# Side-chain substitutions in a minibinder against GrlR

The target is GrlR, the type III secretion system negative regulator from Enterobacterales.

Target sequence: MKNGLYAVNFRSNNQDYGSGIVSVNNDAVNGGDFGFYYQGKFSGNQIKLSVRQFNSNAQSVFGPLNNFHLILSISDEGNNGYLLEGHVAENASFRLQVTAKKVADLTC

Starting binder sequence: NRIAELMKRIMQLLAQLAVFDEPDYELLRRLREDVRELKESLRKAKYVSEGIKKIANMAIEAAEEILKRFQ

Backbone model:
């Protein structure tokens, strides 16, 4: 995944569940949304993304899970776009897709 | 929580704007307004965690790059 700032959109069961922002720097992914932090690092085309609640009023798309991991595989969609697909590590029946589109370079 | 609401709105706008090659000027207008208000809300807040500041500043940075690119 190329370095940059990315707008991300989460989908599960073909429903849009929200948007966030991430930075990618040398395979390190850091970001969040209005309620959760995301953190992980790519190993090849796979990432184990830690998701951690910081806003007690936010609810995850997966109900009571406030801290969990996503196991995601990445595909290059062209035009600085990527598709990530996978599941919650703690319960593989919870599947999701993430679309990521580069919106800016990393600042110096 | 106003900061959280503005972060949510900005992130939705960024996702919408990132999909299109041509700028949607109504979405750009909304983005500019929400960014201004988020910056003001962060400045006025007595208490903002470092995590929230970091995520909000990332969203602001991305938004400002888009706004600069299209005016």
């Amino acid at each position: 995944m190329k370095n940059g700032l990315y707008a991300v959109n989460f989908r599960s069961n073909n429903q849009d569940y929200g948007s966030g922002i991430v930075s990618v720097n040398n395979d390190a992914v850091n970001g969040g949304d209005f309620g959760f932090y995301y953190q992980g690092k790519f190993s090849g085309n796979q990432i184990k993304l830690s998701v951690r609640q910081f806003n007690s009023n936010a609810q995850s798309v997966f109900g009571p899970l406030n801290n969990f991991h996503l196991i995601l595989s990445i595909s290059d969609e062209g035009n600085n776009g990527y598709l990530l697909e996978g599941h919650v590590a703690e319960n593989a029946s919870f599947r999701l897709q993430v679309t990521a589109k580069k919106v800016a370079d990393l600042t110096c | 929580n106003r900061i959280a609401e503005l972060m949510k709105r900005i992130m939705q706008l960024l996702a919408q704007l990132a999909v299109f090659d041509e700028p949607d000027y109504e979405l750009l207008r909304r983005l500019r307004e929400d960014v201004r208000e988020l910056k003001e809300s962060l400045r006025k807040a007595k208490y903002v965690s470092e995590g929230i500041k970091k995520i909000a500043n990332m969203a602001i940075e991305a938004a400002e790059e888009i706004l600069k690119r299209f005016q």

All structures and binding effects described here are computed predictions, not measurements.

Design 1. The starting binder, our first baseline, receives A15->T in helix 1 and R69->F in helix 3. A15 grazes target A7 and S19, and R69 grazes target V103. With these substitutions, predicted affinity falls. T15 rests against target A7, but F69 finds no lasting partner. An aromatic ring left exposed may be the cost, although either substitution could be responsible.

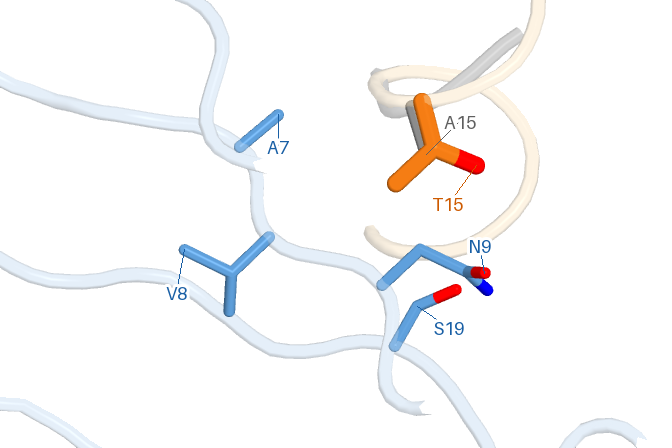
A15->T near target A7, N9 and S19, with the old side chain gray, the new one orange and target residues blue. Here and below, any dashes link polar atoms that lie close in one sampled model; the text follows the consensus of the predictions, so the two can differ.

Design 2. K8->I and M11->K both alter helix 1, where K8 lies against target F34 and M11 covers target S19, G20, I21 and D33. The pair is worth a look, because it severely impairs predicted binding. No reliable bound arrangement emerges. Burying a charge where methionine sat is plausibly costly, but this design cannot separate the two effects.

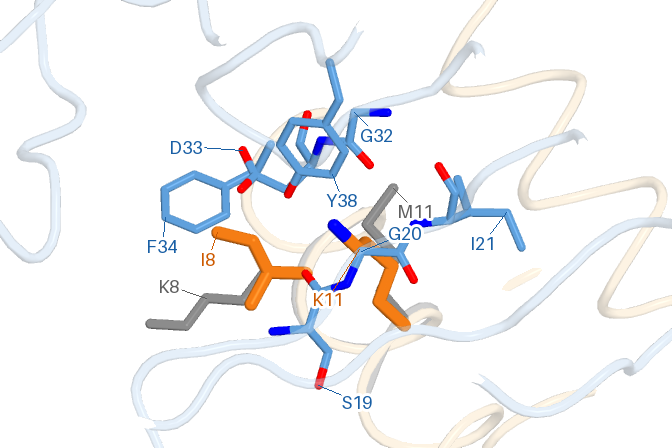
M11->K and K8->I, overlaid on the baseline pose, near target S19, G20, I21, D33 and F34.

Design 3. A18->D changes a helix 1 contact with target K101, and M58->F changes a helix 3 contact with target I21, V22, S23 and G31. Predicted affinity is badly compromised, and the binder cannot be placed with confidence. A rigid ring may not fit where methionine bends, or aspartate may suit its site poorly despite the nearby lysine.

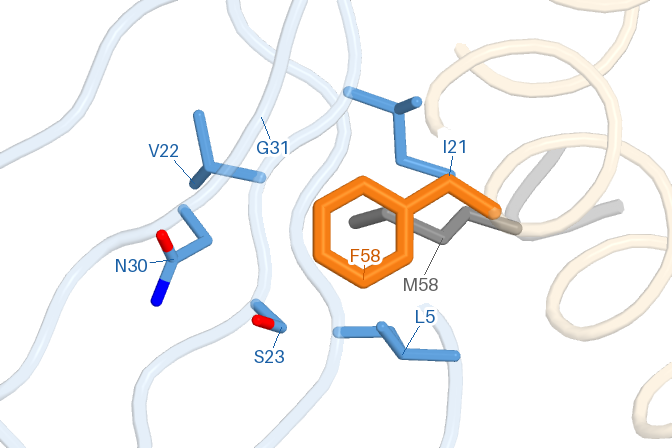
M58->F near target I21, V22, S23 and G31.

Design 4. M7->N replaces a helix 1 methionine that leans on target F34. In the computational screen, this substitution is predicted to weaken binding. N7 keeps no steady hold on the target, probably because it is too short and polar to cover the aromatic ring.

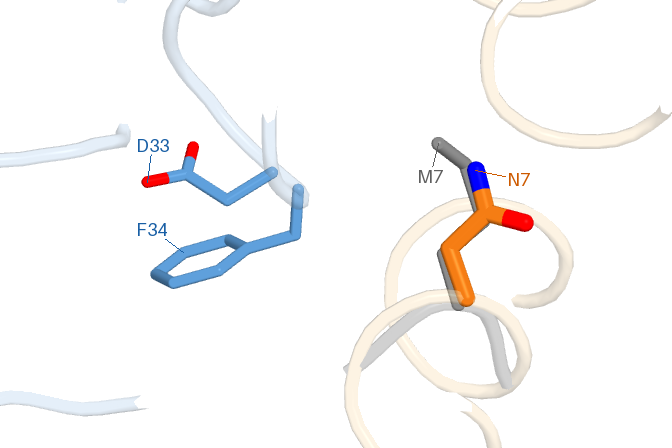
M7->N near target D33 and F34.

Design 5. D21->E changes a binder loop residue with no lasting target contact, while I55->Y changes a helix 3 residue seated on target G31, G32 and Y37. With both, predicted affinity drops steeply, and no dependable complex forms. Suspicion falls on the bulky tyrosine, since only that position lies at the interface.

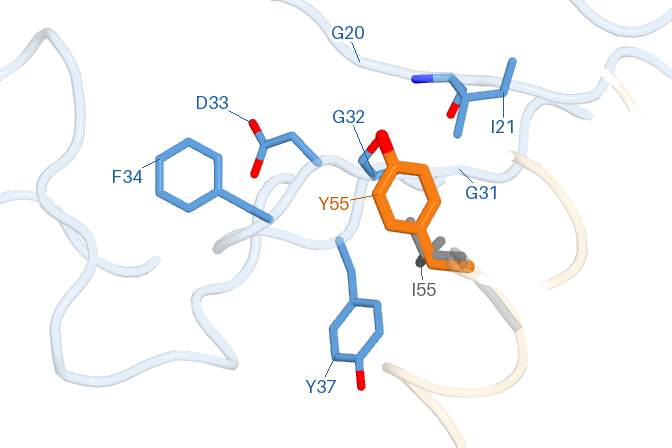
I55->Y, overlaid on the baseline pose, near target G31, G32 and Y37.

Design 6. I52->L and A62->I both lie in helix 3. I52 meets target F54, and A62 lightly touches target L5, I21, V103 and A104. The pair merits a look, because it greatly impairs modelled binding. L52 keeps target F54, and I62 presses on target L5, I21 and V103, but binder E61 and I66 lose their packing against target T107 and V103, respectively. The larger residue at 62 may prop the helix away.

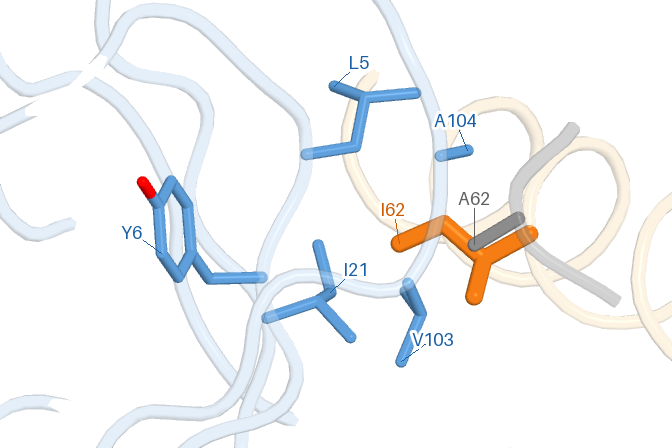
A62->I near target L5, I21, V103 and A104.

Design 7. M11->F and I52->F put rings where M11 covers target S19, G20, I21 and D33 and where I52 meets target F54. Predicted affinity is compromised. F11 retains the same partners, and F52 adds target F34, so the contacts alone do not explain the decline.

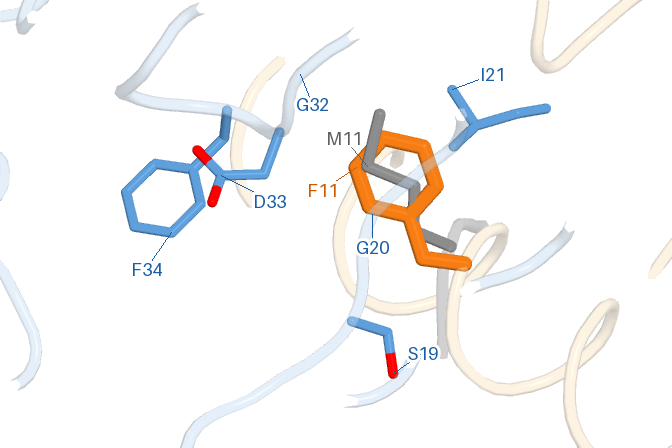
M11->F near target S19, G20, I21 and D33.

Design 8. K8->I now stands alone, replacing the lysine that lies against target F34. The substitution is predicted to weaken binding drastically, leaving no trustworthy pose. Lysine's long, flexible stem may cover the ring in a way that branched isoleucine cannot. This substitution could account for design 2 by itself, so the effect of M11->K remains unknown.

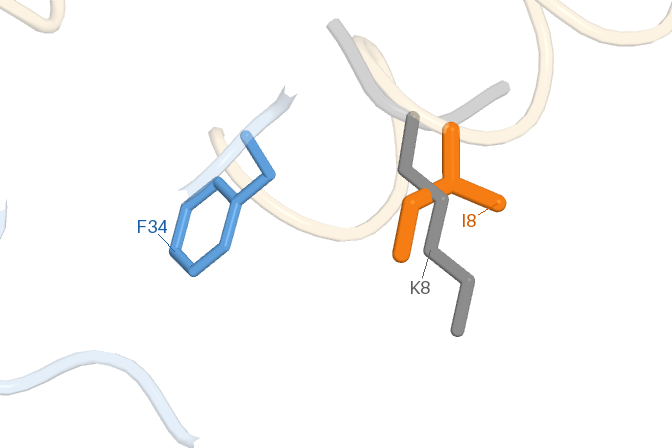
K8->I beside target F34.

Design 9. L14->T replaces a helix 1 leucine that skims target A7, I21 and V103. With it, predicted affinity rises, and this design becomes the baseline. T14 only brushes target A7 and I21, while binder A62 now settles against target L5. A smaller side chain here may let helix 3 sit closer.

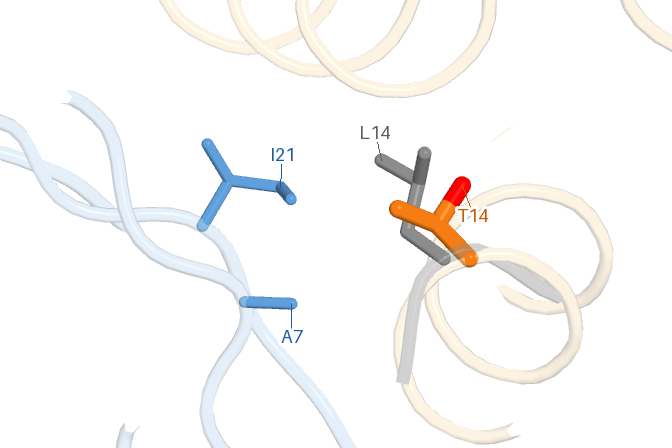
L14->T near target A7 and I21.

Design 10. A4->L and T14->I alter helix 1, where A4 rests on target F34 and T14 brushes target A7 and I21. The pair is worth a look, because it hardly moves predicted binding. L4 shifts to target N55 and I14 sits against target I21, but binder M7 loses target F34. Gains and losses may cancel, and the baseline keeps A4 and T14.

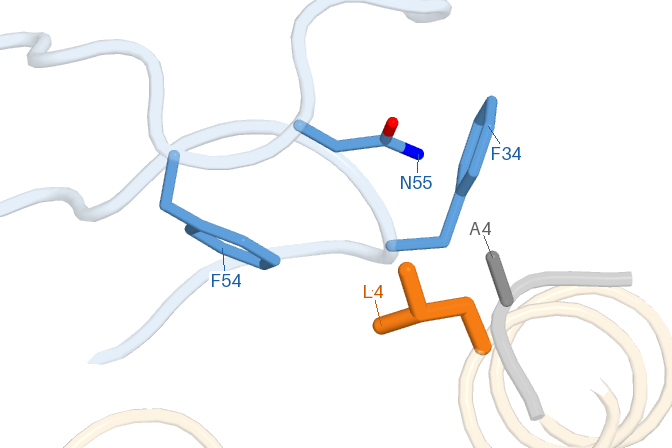
A4->L near target F34, F54 and N55.

Design 11. M11->V shortens the side chain spanning target S19, G20, I21 and D33, and R69->H replaces one that grazes target K102 and V103. Predicted affinity is heavily compromised. V11 reaches only target S19 and G20, and H69 has no stable partner. Binder M7 and A18 also lose target F34 and K101, respectively. Valine may be too short to seat helix 1, though histidine may share the blame.

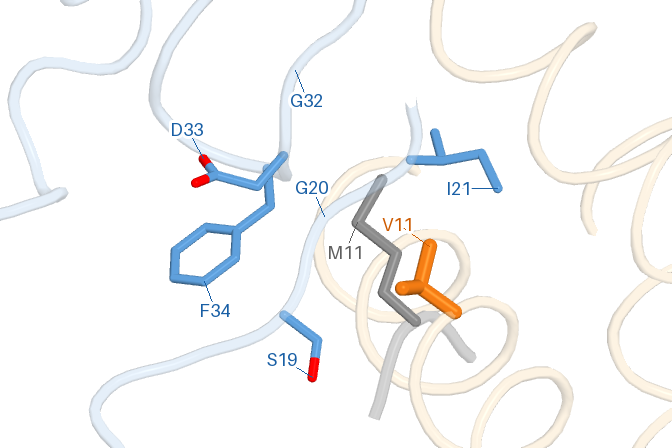
M11->V near target S19, G20, I21 and D33.

Design 12. I55->Y is made alone, replacing the isoleucine on target G31, G32 and Y37. It is predicted to weaken binding sharply, and no convincing complex results. In this baseline, the ring may be unable to lie against the backbone that the target's glycines expose.

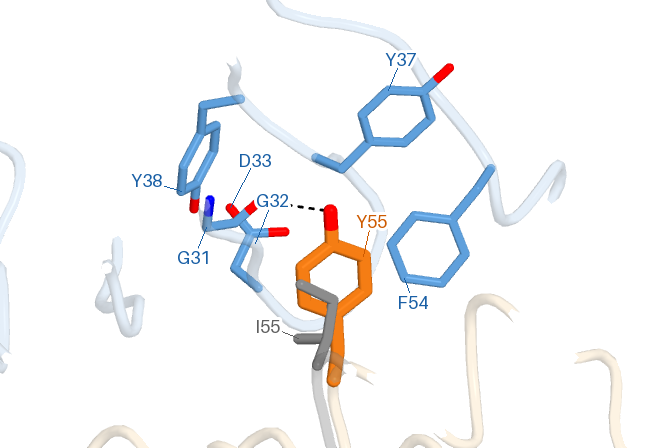
I55->Y near target G31, G32, Y37 and F54.

Design 13. Q12->R in helix 1 replaces a glutamine just touching target S19, and E65->A in helix 3 replaces a glutamate resting on target A104. With this pair, predicted affinity rises, and both enter the baseline. R12 forms a salt bridge with target D16, while A65 skims target V103 and A104. The new charge pair may help, as may removing an acid from a nonpolar patch, but neither is tested alone.

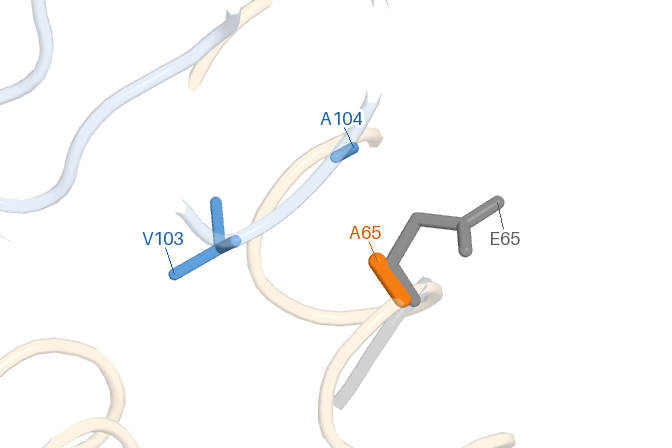
E65->A near target V103 and A104.

Design 14. G51->L and I55->Y sit a turn apart on helix 3. G51 grazes target Y37, and I55 now contacts target G31, G32, Y37 and F54. Predicted affinity is improved, and both join the baseline. L51 lies against target Y37 and F54, and Y55 keeps the isoleucine's partners, while binder M58 gives up target S23 and G31. Given designs 5 and 12, tyrosine's effect appears to depend on context. Leucine may shift the helix enough to accommodate the ring, although R12 and A65 are also new since those designs.

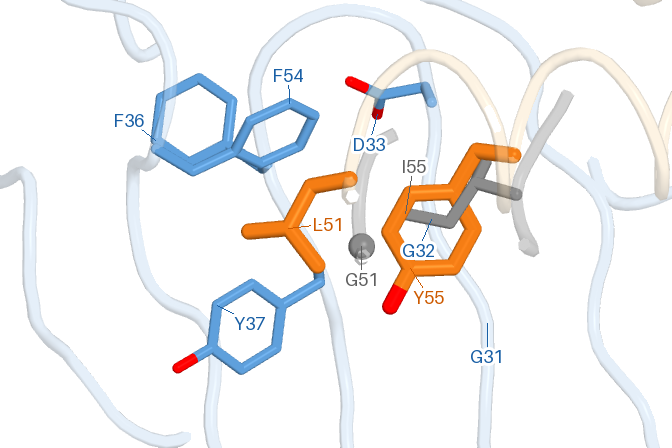
I55->Y and G51->L near target G31, G32, Y37 and F54.

Design 15. A15->S adds a hydroxyl to a helix 1 residue lightly touching target A7, N9 and S19. It is predicted to leave binding about the same, so the baseline keeps alanine. S15 makes a hydrogen bond to target S19, which may only repay the cost of taking both groups away from water.

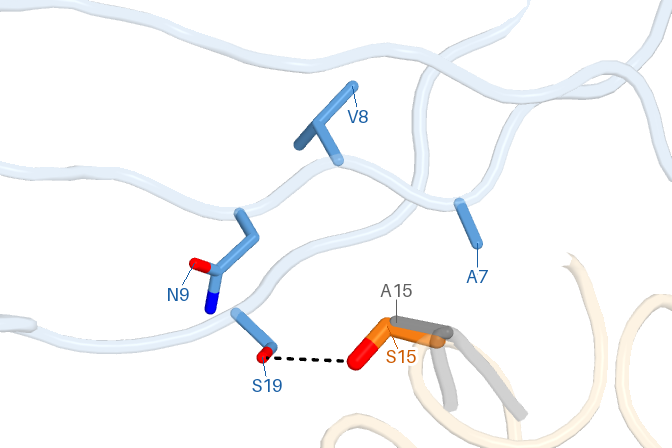
A15->S near target A7, N9 and S19.

Design 16. A4->M and A18->E enlarge the helix 1 alanines that rest on target F34 and K101, respectively. With them, predicted affinity falls steeply, and the binder's placement becomes uncertain. As in design 3, an acid at 18 accompanies a large loss, suggesting that fit there matters more than charge pairing. Both designs carry a second substitution, however, so the cause is unproven.

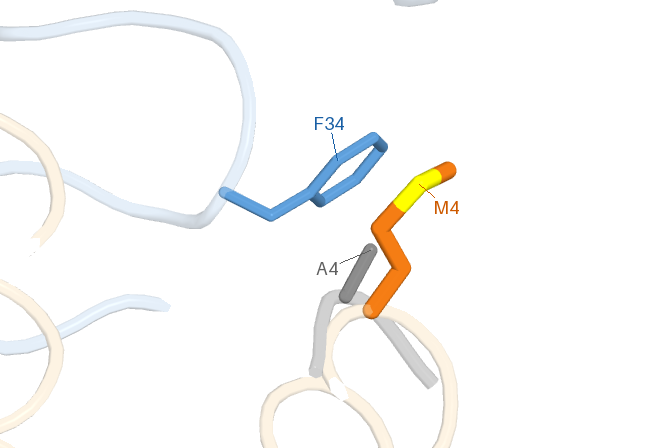
A4->M, overlaid on the baseline pose, beside target F34.

The best of the series is design 14, which carries Q12->R, L14->T, G51->L, I55->Y and E65->A. It is predicted to bind far better than the starting binder, and its interface is modelled with confidence.

Final binder sequence: NRIAELMKRIMRLTAQLAVFDEPDYELLRRLREDVRELKESLRKAKYVSELIKKYANMAIEAAEAILKRFQ

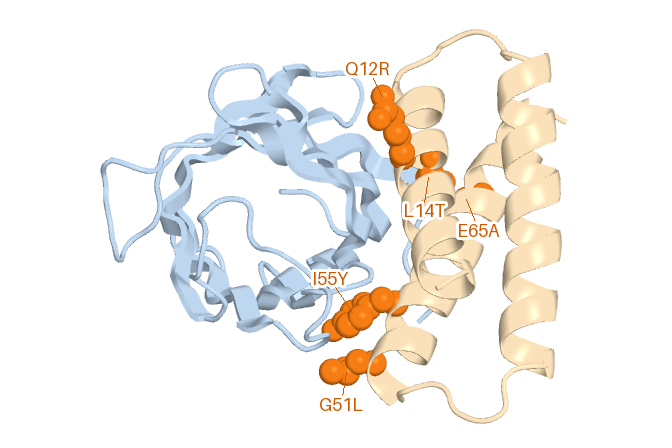
The final complex, with the target pale blue, the binder pale orange and side chains that differ from the start as orange spheres.

On binder helix 1, the predictions favor A4, M7 and K8 around target F34, with long, flexible side chains at 7 and 8. They also favor keeping methionine at 11 across target S19, G20, I21 and D33, and A18 and V19 against target K101. Threonine is preferred to leucine at 14, and arginine at 12 can pair with target D16.

On helix 3, they favor L51, I52 and Y55 as a nonpolar and aromatic cluster over target G31, G32, F34, Y37 and F54. Further along, binder M58 covers target I21 and V22, while binder E61 and a small A62 meet target L5. Binder I66 rests on target V103, with alanine next door at 65, and binder R69 makes a hydrogen bond to the backbone of target K102.

The predictions argue most directly against asparagine at binder position 7, isoleucine at 8, and tyrosine at 55 without the accompanying substitutions of design 14. Paired substitutions suggest, less firmly, avoiding acids at 18, bulk at 62, and replacement of M11 or R69. Overall, they favor side chains that let both helices sit against GrlR, since an added contact in one place can cost packing in another.